User: A histidine on a strand of my target, a PTS EIIA type-2 domain-containing protein from Gammaproteobacteria, sits in a site otherwise made of helices and loops. How does a 94-residue minibinder meet it?

Target: MSQKMITELTNVNLIKGNLQANNKKEVFEELAQMLFENNRVSSKEAFLTDIEAREALSVTSMDGIAYPHAKSKAVTEPAIAVGVKREGIEYGDEEGVKPTVFFMIASPDNGADHHIYVLQELFGKFSEEFIEDIHNAKDENQILNILINS

Starting binder: SAEAVKELRRKLEKVRDRFRAKGKSSISPADLAEELFSLERKAKTEEEKEVAKIAVEYILKKYGIPPGKPSSAGATISVDYLPNVIDDAVAASQ

The predicted pose of the binder on its target:
Amino acid sequence: MSQKMITELTNVNLIKGNLQANNKKEVFEELAQMLFENNRVSSKEAFLTDIEAREALSVTSMDGIAYPHAKSKAVTEPAIAVGVKREGIEYGDEEGVKPTVFFMIASPDNGADHHIYVLQELFGKFSEEFIEDIHNAKDENQILNILINS
Amino acid sequence: SAEAVKELRRKLEKVRDRFRAKGKSSISPADLAEELFSLERKAKTEEEKEVAKIAVEYILKKYGIPPGKPSSAGATISVDYLPNVIDDAVAASQ
């Protein structure tokens, strides 16, 4: 497959290179606010409810990257909000790792499991080098370029 | 290897028990694929990693989850099945 689904689902307006959030709940709020402001979710509160319900089943963190996600009726267009907090956020990871890069994946509740392919592509990018490149990015355009070129 | 299969089965028993503790009797194919991806990436041995990868491929193929295609399947998987997925994936790969 030559299709790059992540680059079709995000853009510079859905990337925040320096999250203000200081904890997991604030990360969810900040990323969902971005999705709402960019017309990807119709209700921030309804979407966050679905995110929290999915997160309660298992913690969505791996190798220093978090991927909170949900299928939600509040999602009007599939999208990915990206956030960076270089200090790390306590996330409840089983290995005790504090993720520093966050991919919030918003999927419409239409019966399809399209988000699995987004996750498959995303997991293929996870590496120490990928995280280091994102940490060294100077702005959201550089982060987007890393996502496009990885 | 029989040791890698046994270890992954044990890890999937823990996933089953976590879902049961939350009152969930089923898991979506996508959520199962996520758990298997996590097991593959966190595997301590190359044998474990390979078996987990086989299981990922098995679930993606079995449930027909292709990119860019809407799925009409609202399929769910009993959490009671989870430890068996490894054995079935290995059998299918042979």
């Amino acid at each position: 497959m030559s299709q790059k689904m992540i680059t079709e689902l995000t853009n510079v307006n859905l990337i925040k290179g320096n999250l203000q959030a200081n904890n997991k709940k604030e990360v969810f709020e900040e990323l969902a606010q971005m999705l709402f402001e960019n017309n990807r979710v119709s209700s921030k509160e309804a979407f966050l409810t679905d995110i929290e319900a999915r997160e309660a089943l298992s913690v969505t963190s791996m190798d220093g990257i978090a991927y909170p996600h949900a299928k939600s009726k509040a999602v009007t267009e599939p999208a990915i909000a990206v956030g960076v907090k270089r200090e790390g956020i306590e996330y409840g990871d089983e290995e005790g790792v504090k993720p520093t890069v966050f991919f919030m994946i918003a999927s419409p509740d239409n019966g399809a499991d399209h988000h699995i392919y987004v996750l498959q592509e995303l997991f293929g990018k996870f590496s120490e080098e990928f995280i280091e490149d994102i940490h060294n990015a100077k702005d959201e355009n550089q982060i987007l370029n890393i996502l496009i070129n990885s | 290897s029989a040791e890698a299969v046994k270890e992954l089965r044990r890890k999937l028993e823990k996933v089953r028990d976590r879902f049961r503790a939350k009152g969930k009797s089923s898991i979506s194919p996508a959520d199962l694929a996520e758990e298997l991806f996590s097991l593959e990436r966190k595997a301590k041995t190359e044998e474990e990693k390979e078996v987990a990868k086989i299981a990922v491929e098995y679930i993606l193929k079995k449930y027909g989850i292709p990119p860019g295609k809407p799925s009409s399947a609202g399929a769910t998987i009993s959490v009671d099945y989870l430890p068996n997925v490894i054995d079935d994936a290995v059998a299918a790969s042979q």

Model: That histidine is the target's His69, reached by Glu34 on the binder's second helix, which supplies most of the interface. All structures and binding outcomes here are computed rather than measured. Each variant is compared with the reference, the best design so far.

User: Does changing the binder's Glu34 to Asn make it more or less effective at binding?

Model: Less effective, by prediction. Glu34 forms a salt bridge with the target's Arg54 and a hydrogen bond with His69. The shorter, neutral Asn loses both and rests against the target's Tyr67 and Leu119. Charge and reach probably matter here, and Glu34 stays.

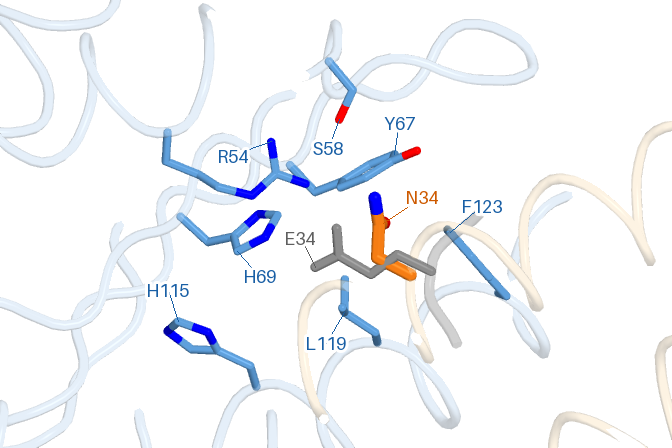
Glu34 to Asn, with the old side chain gray, the new one orange, and target residues including Arg54, Tyr67 and His69 blue. Throughout, dashed lines are the polar contacts of just the one model drawn; the description keeps to bonds found in a majority of the models.

User: What would you anticipate from Arg41 to Lys, further along that helix?

Model: Essentially no change in predicted binding, so Arg stays. Lys still lies against the target's Met62 but gives up the salt bridge to Asp63 and the contacts with Phe126, which suggests those are dispensable.

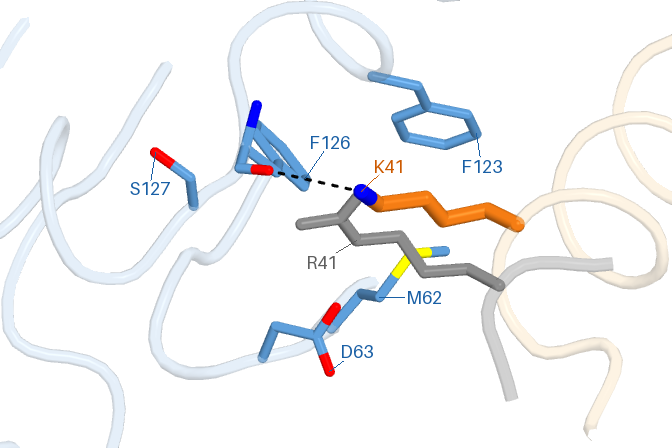
Arg41 to Lys, with target Met62, Asp63 and Phe126.

User: Phe37 to Leu: keep or toss?

Model: Keep; predicted binding improves. From the second helix, Phe touches the target's Ile116, Gln120 and Phe123. Leu retains the latter two, and binder Leu60 gains contact with target Tyr117. A smaller hydrophobic side chain may let the surfaces settle together better.

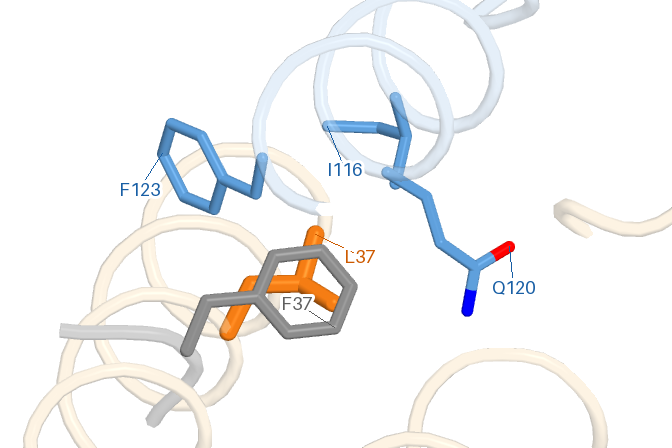
Phe37 to Leu, with target Ile116, Gln120 and Phe123.

User: If the reference acquires Arg41 to His, which way does binding move?

Model: Upward, in the prediction, and His41 is carried forward. It preserves Arg's packing against the target's Met62 and Phe123, without the Asp63 salt bridge or the hydrogen bonds to the target's backbone. Since Lys brings no gain, the compact ring may be what suits this patch.

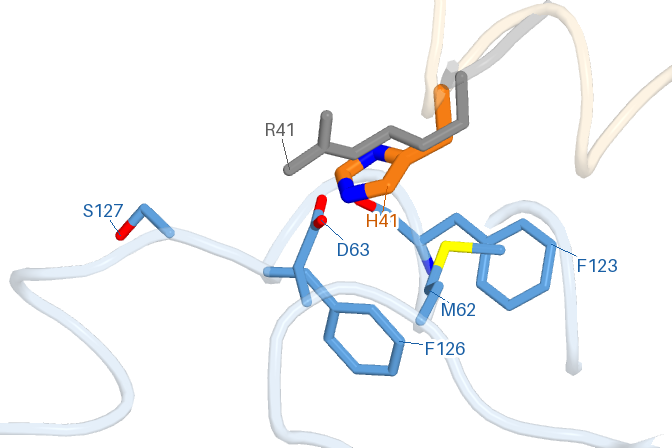
Arg41 to His, with target Met62, Asp63 and Phe123.

User: After Ser71 to Thr, does the binder hold on more or less avidly?

Model: Apparently neither; modelled binding is unchanged, and Ser stays. In this binder loop, either residue bonds backbone to backbone with the target's Gly111 and hydrogen-bonds to Asp113. Thr adds a further bond to Gly111 without evident benefit.

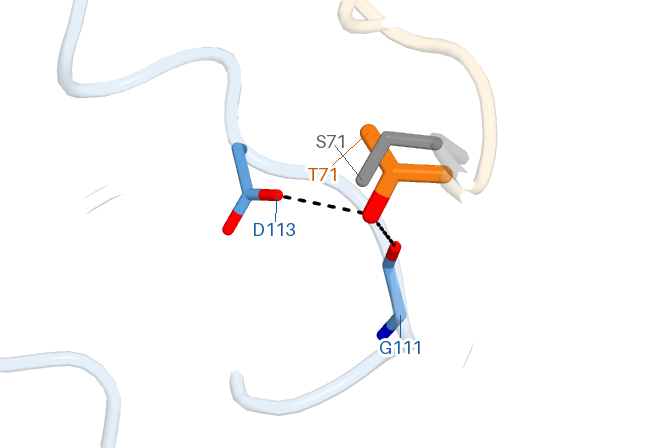
Ser71 to Thr, with target Gly111 and Asp113.

User: Does Ser38 to Lys make the binder more or less effective?

Model: More effective, as modelled, so Lys38 joins the reference. Ser, on the second helix, only grazes the target, whereas Lys is long enough to lie against its Met62. Binder His41 also gains a hydrogen bond to target Asp63 while leaving Phe123, and binder Lys42 pairs with target Glu95. A positive charge plausibly suits these acidic loops.

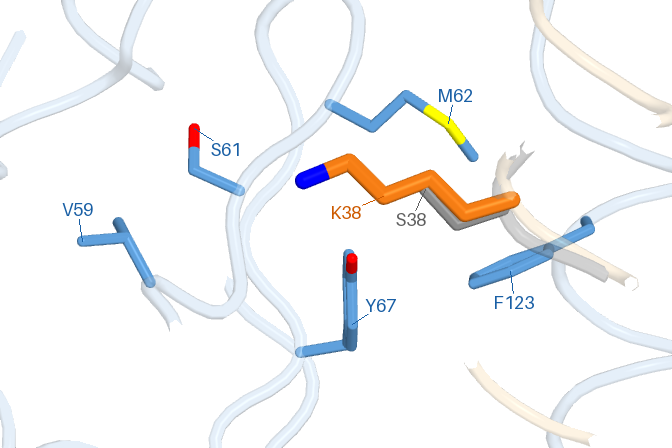
Ser38 to Lys, with target Ser61, Met62 and Tyr67.

User: What would you expect from Asp31 to Leu together with Pro66 to Ile?

Model: A predicted improvement, and both are carried forward. On the second helix, Asp31 scarcely reaches the target's Leu57, while Leu makes a hydrophobic contact with it. Binder loop position 66 only brushes target Tyr117 either way. Among other shifts, binder Glu34 gains a hydrogen bond to target His115, and binder Lys38 one to the backbone of target Ser61. The two changes' shares cannot be separated.

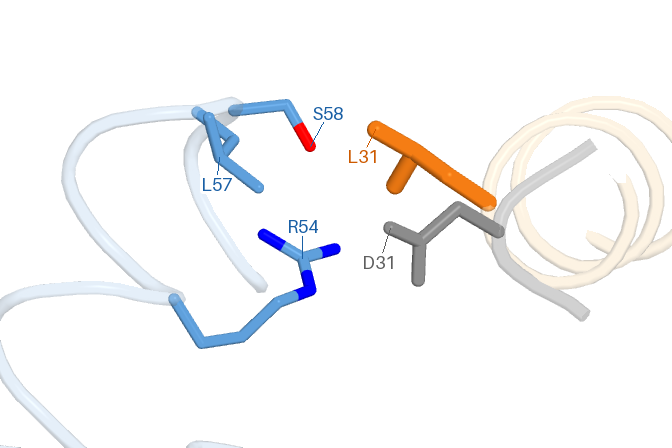
Asp31 to Leu, with target Arg54, Leu57 and Ser58.

User: Leu37 to Asn with Leu60 to Ile: keep or toss?

Model: Toss; predicted binding worsens. Asn keeps Leu's contacts with the target's Gln120 and Phe123 and adds a hydrogen bond to Gln120. Ile60, on the binder's third helix, still meets target Tyr117. Burying a polar group may cost more than the bond repays, but either change could be responsible.

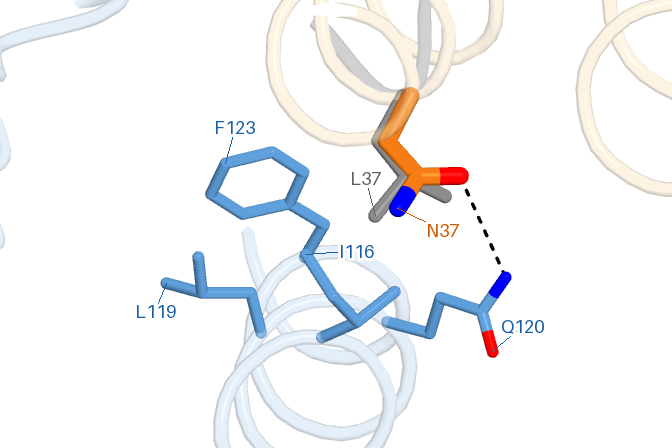
Leu37 to Asn, with target Gln120 and Phe123.

User: Suppose the reference takes Ala33 to Lys. Where does binding go?

Model: Sharply downward, by prediction, so Ala stays. Both residues sit against the target's Ile116 from the second helix, and the variant loses a salt bridge that the reference makes between binder Lys38 and target Glu94. The contacts hardly explain so large a drop; a long, charged side chain probably fits poorly where a methyl group meets a hydrophobic surface.

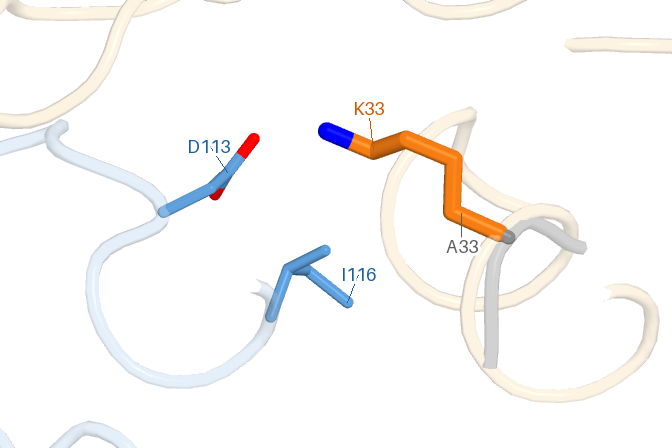
Ala33 to Lys, with target Asp113 and Ile116.

User: With Arg18 to Ile and Leu37 to Glu, is binding more or less avid?

Model: Less avid, the prediction suggests, so neither is kept. On the first helix, Ile loses Arg's salt bridge to the target's Glu94. Binder Glu37 still touches target Gln120 and Phe123 and, like Asn, hydrogen-bonds to Gln120. A charge beside Phe123 may be unwelcome, though this variant does not isolate it.

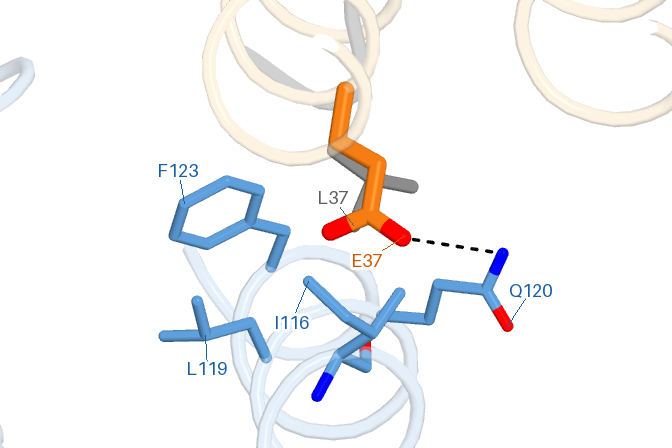
Leu37 to Glu, with target Leu119, Gln120 and Phe123.

User: Do Phe19 to Leu and Lys38 to Arg leave the binder more or less effective?

Model: About equally effective, as computed, and the reference stands. On the first helix, Leu19 largely withdraws from the target's Leu57, which binder Lys24 now touches. Arg38 preserves the contact with target Met62 and the salt bridge to Glu94, though not the bond to Ser61.

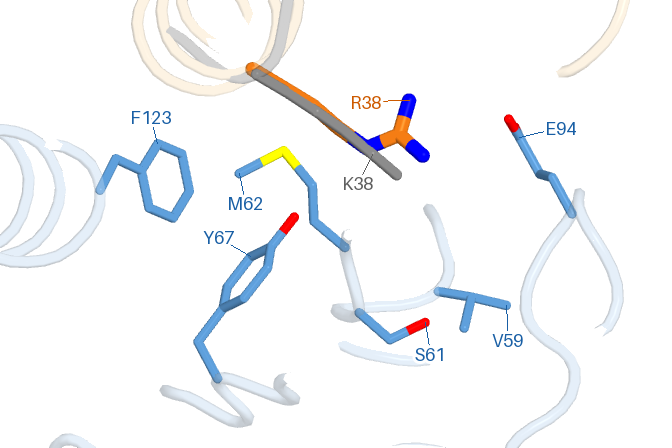
Lys38 to Arg, with target Ser61, Met62 and Glu94.

User: What outcome would you anticipate for Arg18 to His?

Model: Essentially the same predicted binding, so Arg stays. His trades the salt bridge with the target's Glu94 for a hydrogen bond to the backbone of its Leu57. Either the trade is even or neither contact matters much.

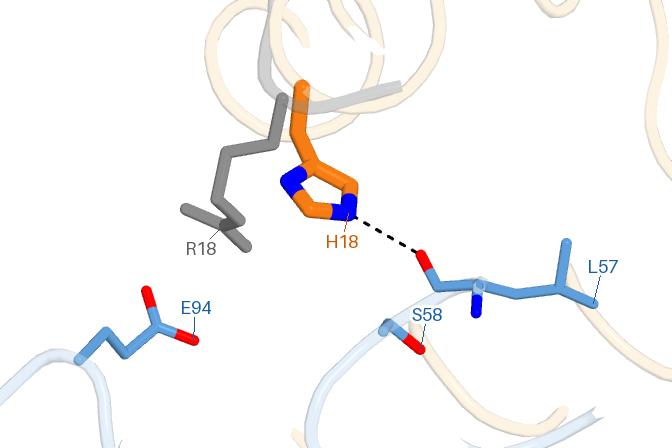
Arg18 to His, with target Leu57 and Glu94.

User: Leu37 to Phe plus Ser71 to His: keep or toss?

Model: Toss; modelled binding declines. His71 retains Ser's bonds and leans on the target's Asp113. Phe37 adds contact with target Ile116 and Leu119, but binder Lys38 loses its links to target Ser61 and Glu94, and binder Glu34 its bond to target His115. Crowding by Phe would fit the earlier preference for Leu, although His may contribute.

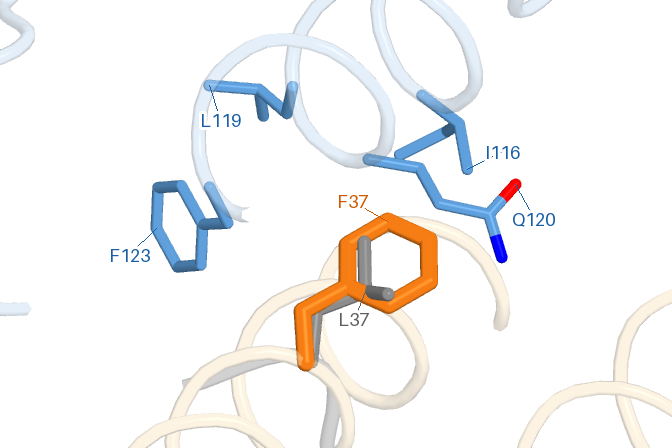
Leu37 to Phe, with target Ile116, Leu119, Gln120 and Phe123.

User: If the reference acquires Phe19 to Leu alone, which way does binding move?

Model: Probably nowhere; the prediction stays flat, and Phe remains. Binder Lys24 again meets the target's Leu57 as Leu19 draws back, perhaps compensating. The salt bridge from binder Lys38 to target Glu94 disappears at no clear cost.

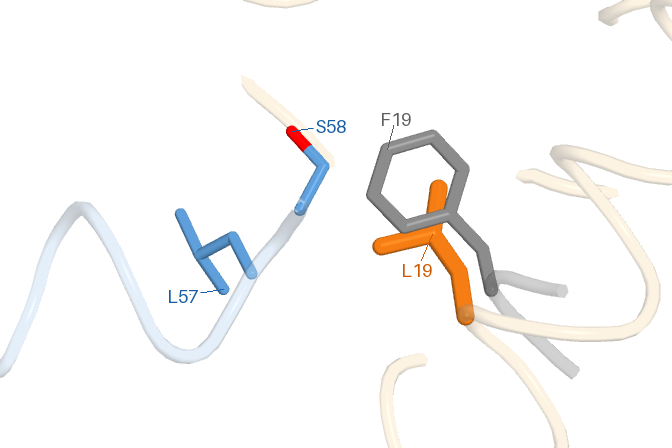
Phe19 to Leu, with target Leu57 and Ser58.

User: After Val51 to Ile and Ile66 to Glu, does it bind more or less avidly?

Model: Predicted binding looks unchanged, and neither is adopted. Position 51, on the binder's third helix, has no lasting contact with the target in either form. Glu66 skims target Tyr117, as Ile does, and also His114, so there seems little to gain or lose.

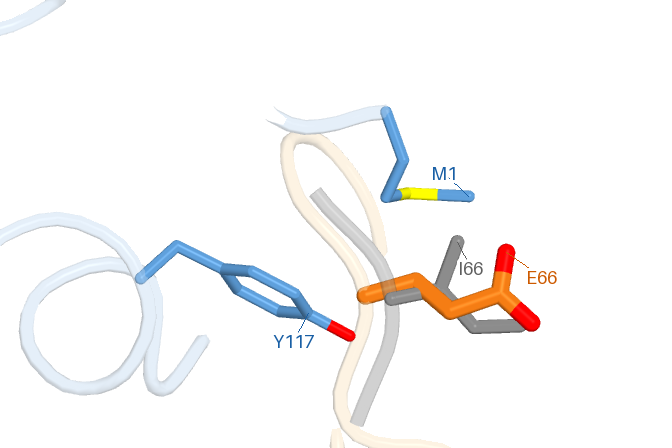
Ile66 to Glu, with target Met1 and Tyr117.

User: Does Lys38 to Ile render the binder more or less effective?

Model: Less effective, by prediction, so Lys stays. Ile lies against the target's Met62 and Phe123 but cannot bond to Ser61 or Glu94, and binder Glu34 loses some of its contacts too. Other variants tolerate losing either of Lys's polar links, so losing both may be what hurts.

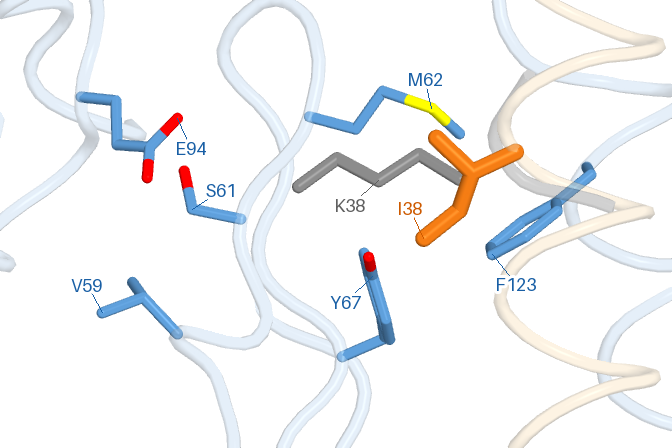
Lys38 to Ile, with target Ser61, Met62, Glu94 and Phe123.

User: What would you expect from Ser71 to Asn?

Model: Essentially no change in computed binding, and Ser stays. Asn makes the same bonds to the target's Gly111 and Asp113. The first needs only the backbone, and several polar side chains can apparently supply the second.

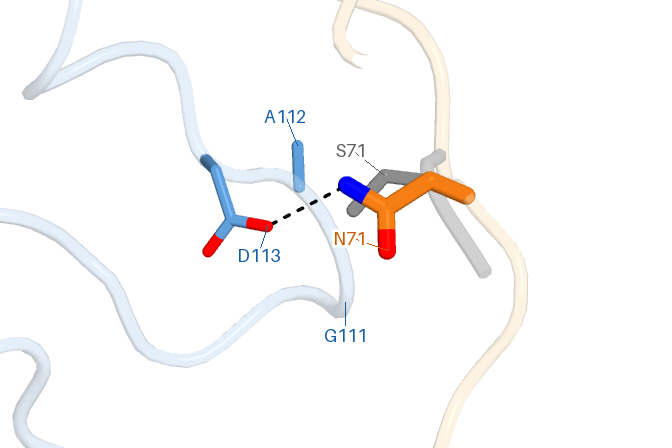
Ser71 to Asn, with target Gly111, Ala112 and Asp113.

User: Which design comes out best, and what does this target want?

Model: The best carries Asp31 to Leu, Phe37 to Leu, Ser38 to Lys, Arg41 to His and Pro66 to Ile. It is predicted to bind far better than the start, with a confidently modelled interface.

Its sequence: SAEAVKELRRKLEKVRDRFRAKGKSSISPALLAEELLKLEHKAKTEEEKEVAKIAVEYILKKYGIIPGKPSSAGATISVDYLPNVIDDAVAASQ

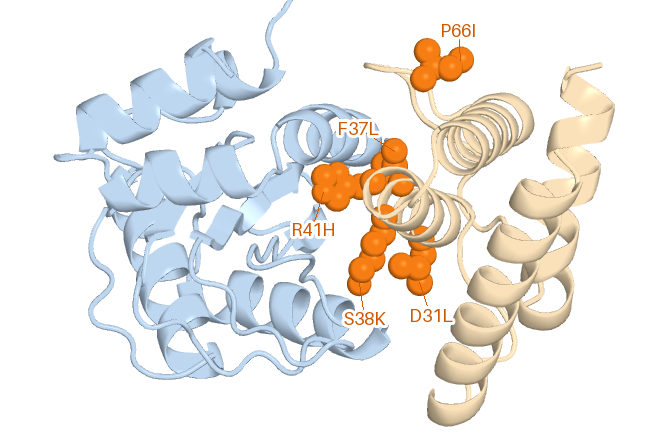
The whole final complex, with the target pale blue, the binder pale orange, and side chains that differ from the start as orange spheres.

The predictions favor an interface carried by the binder's second helix. They favor Glu34 reaching the target's Arg54 and His69, a small Ala33 against target Ile116, and a medium-sized hydrophobic Leu37 beside target Gln120 and Phe123. Near the target's Met62, they prefer a long, positive Lys or Arg at binder position 38 and His at 41. Binder Leu31 against target Leu57 is supported only jointly with the change at 66, while binder positions 18, 19, 51, 66 and 71 tolerate some substitution.

They argue against Lys at 33 above all, and against Asn at 34, Phe at 37, and Ser or Ile at 38. Polar residues at 37 also look unfavorable, though they appear only alongside other changes.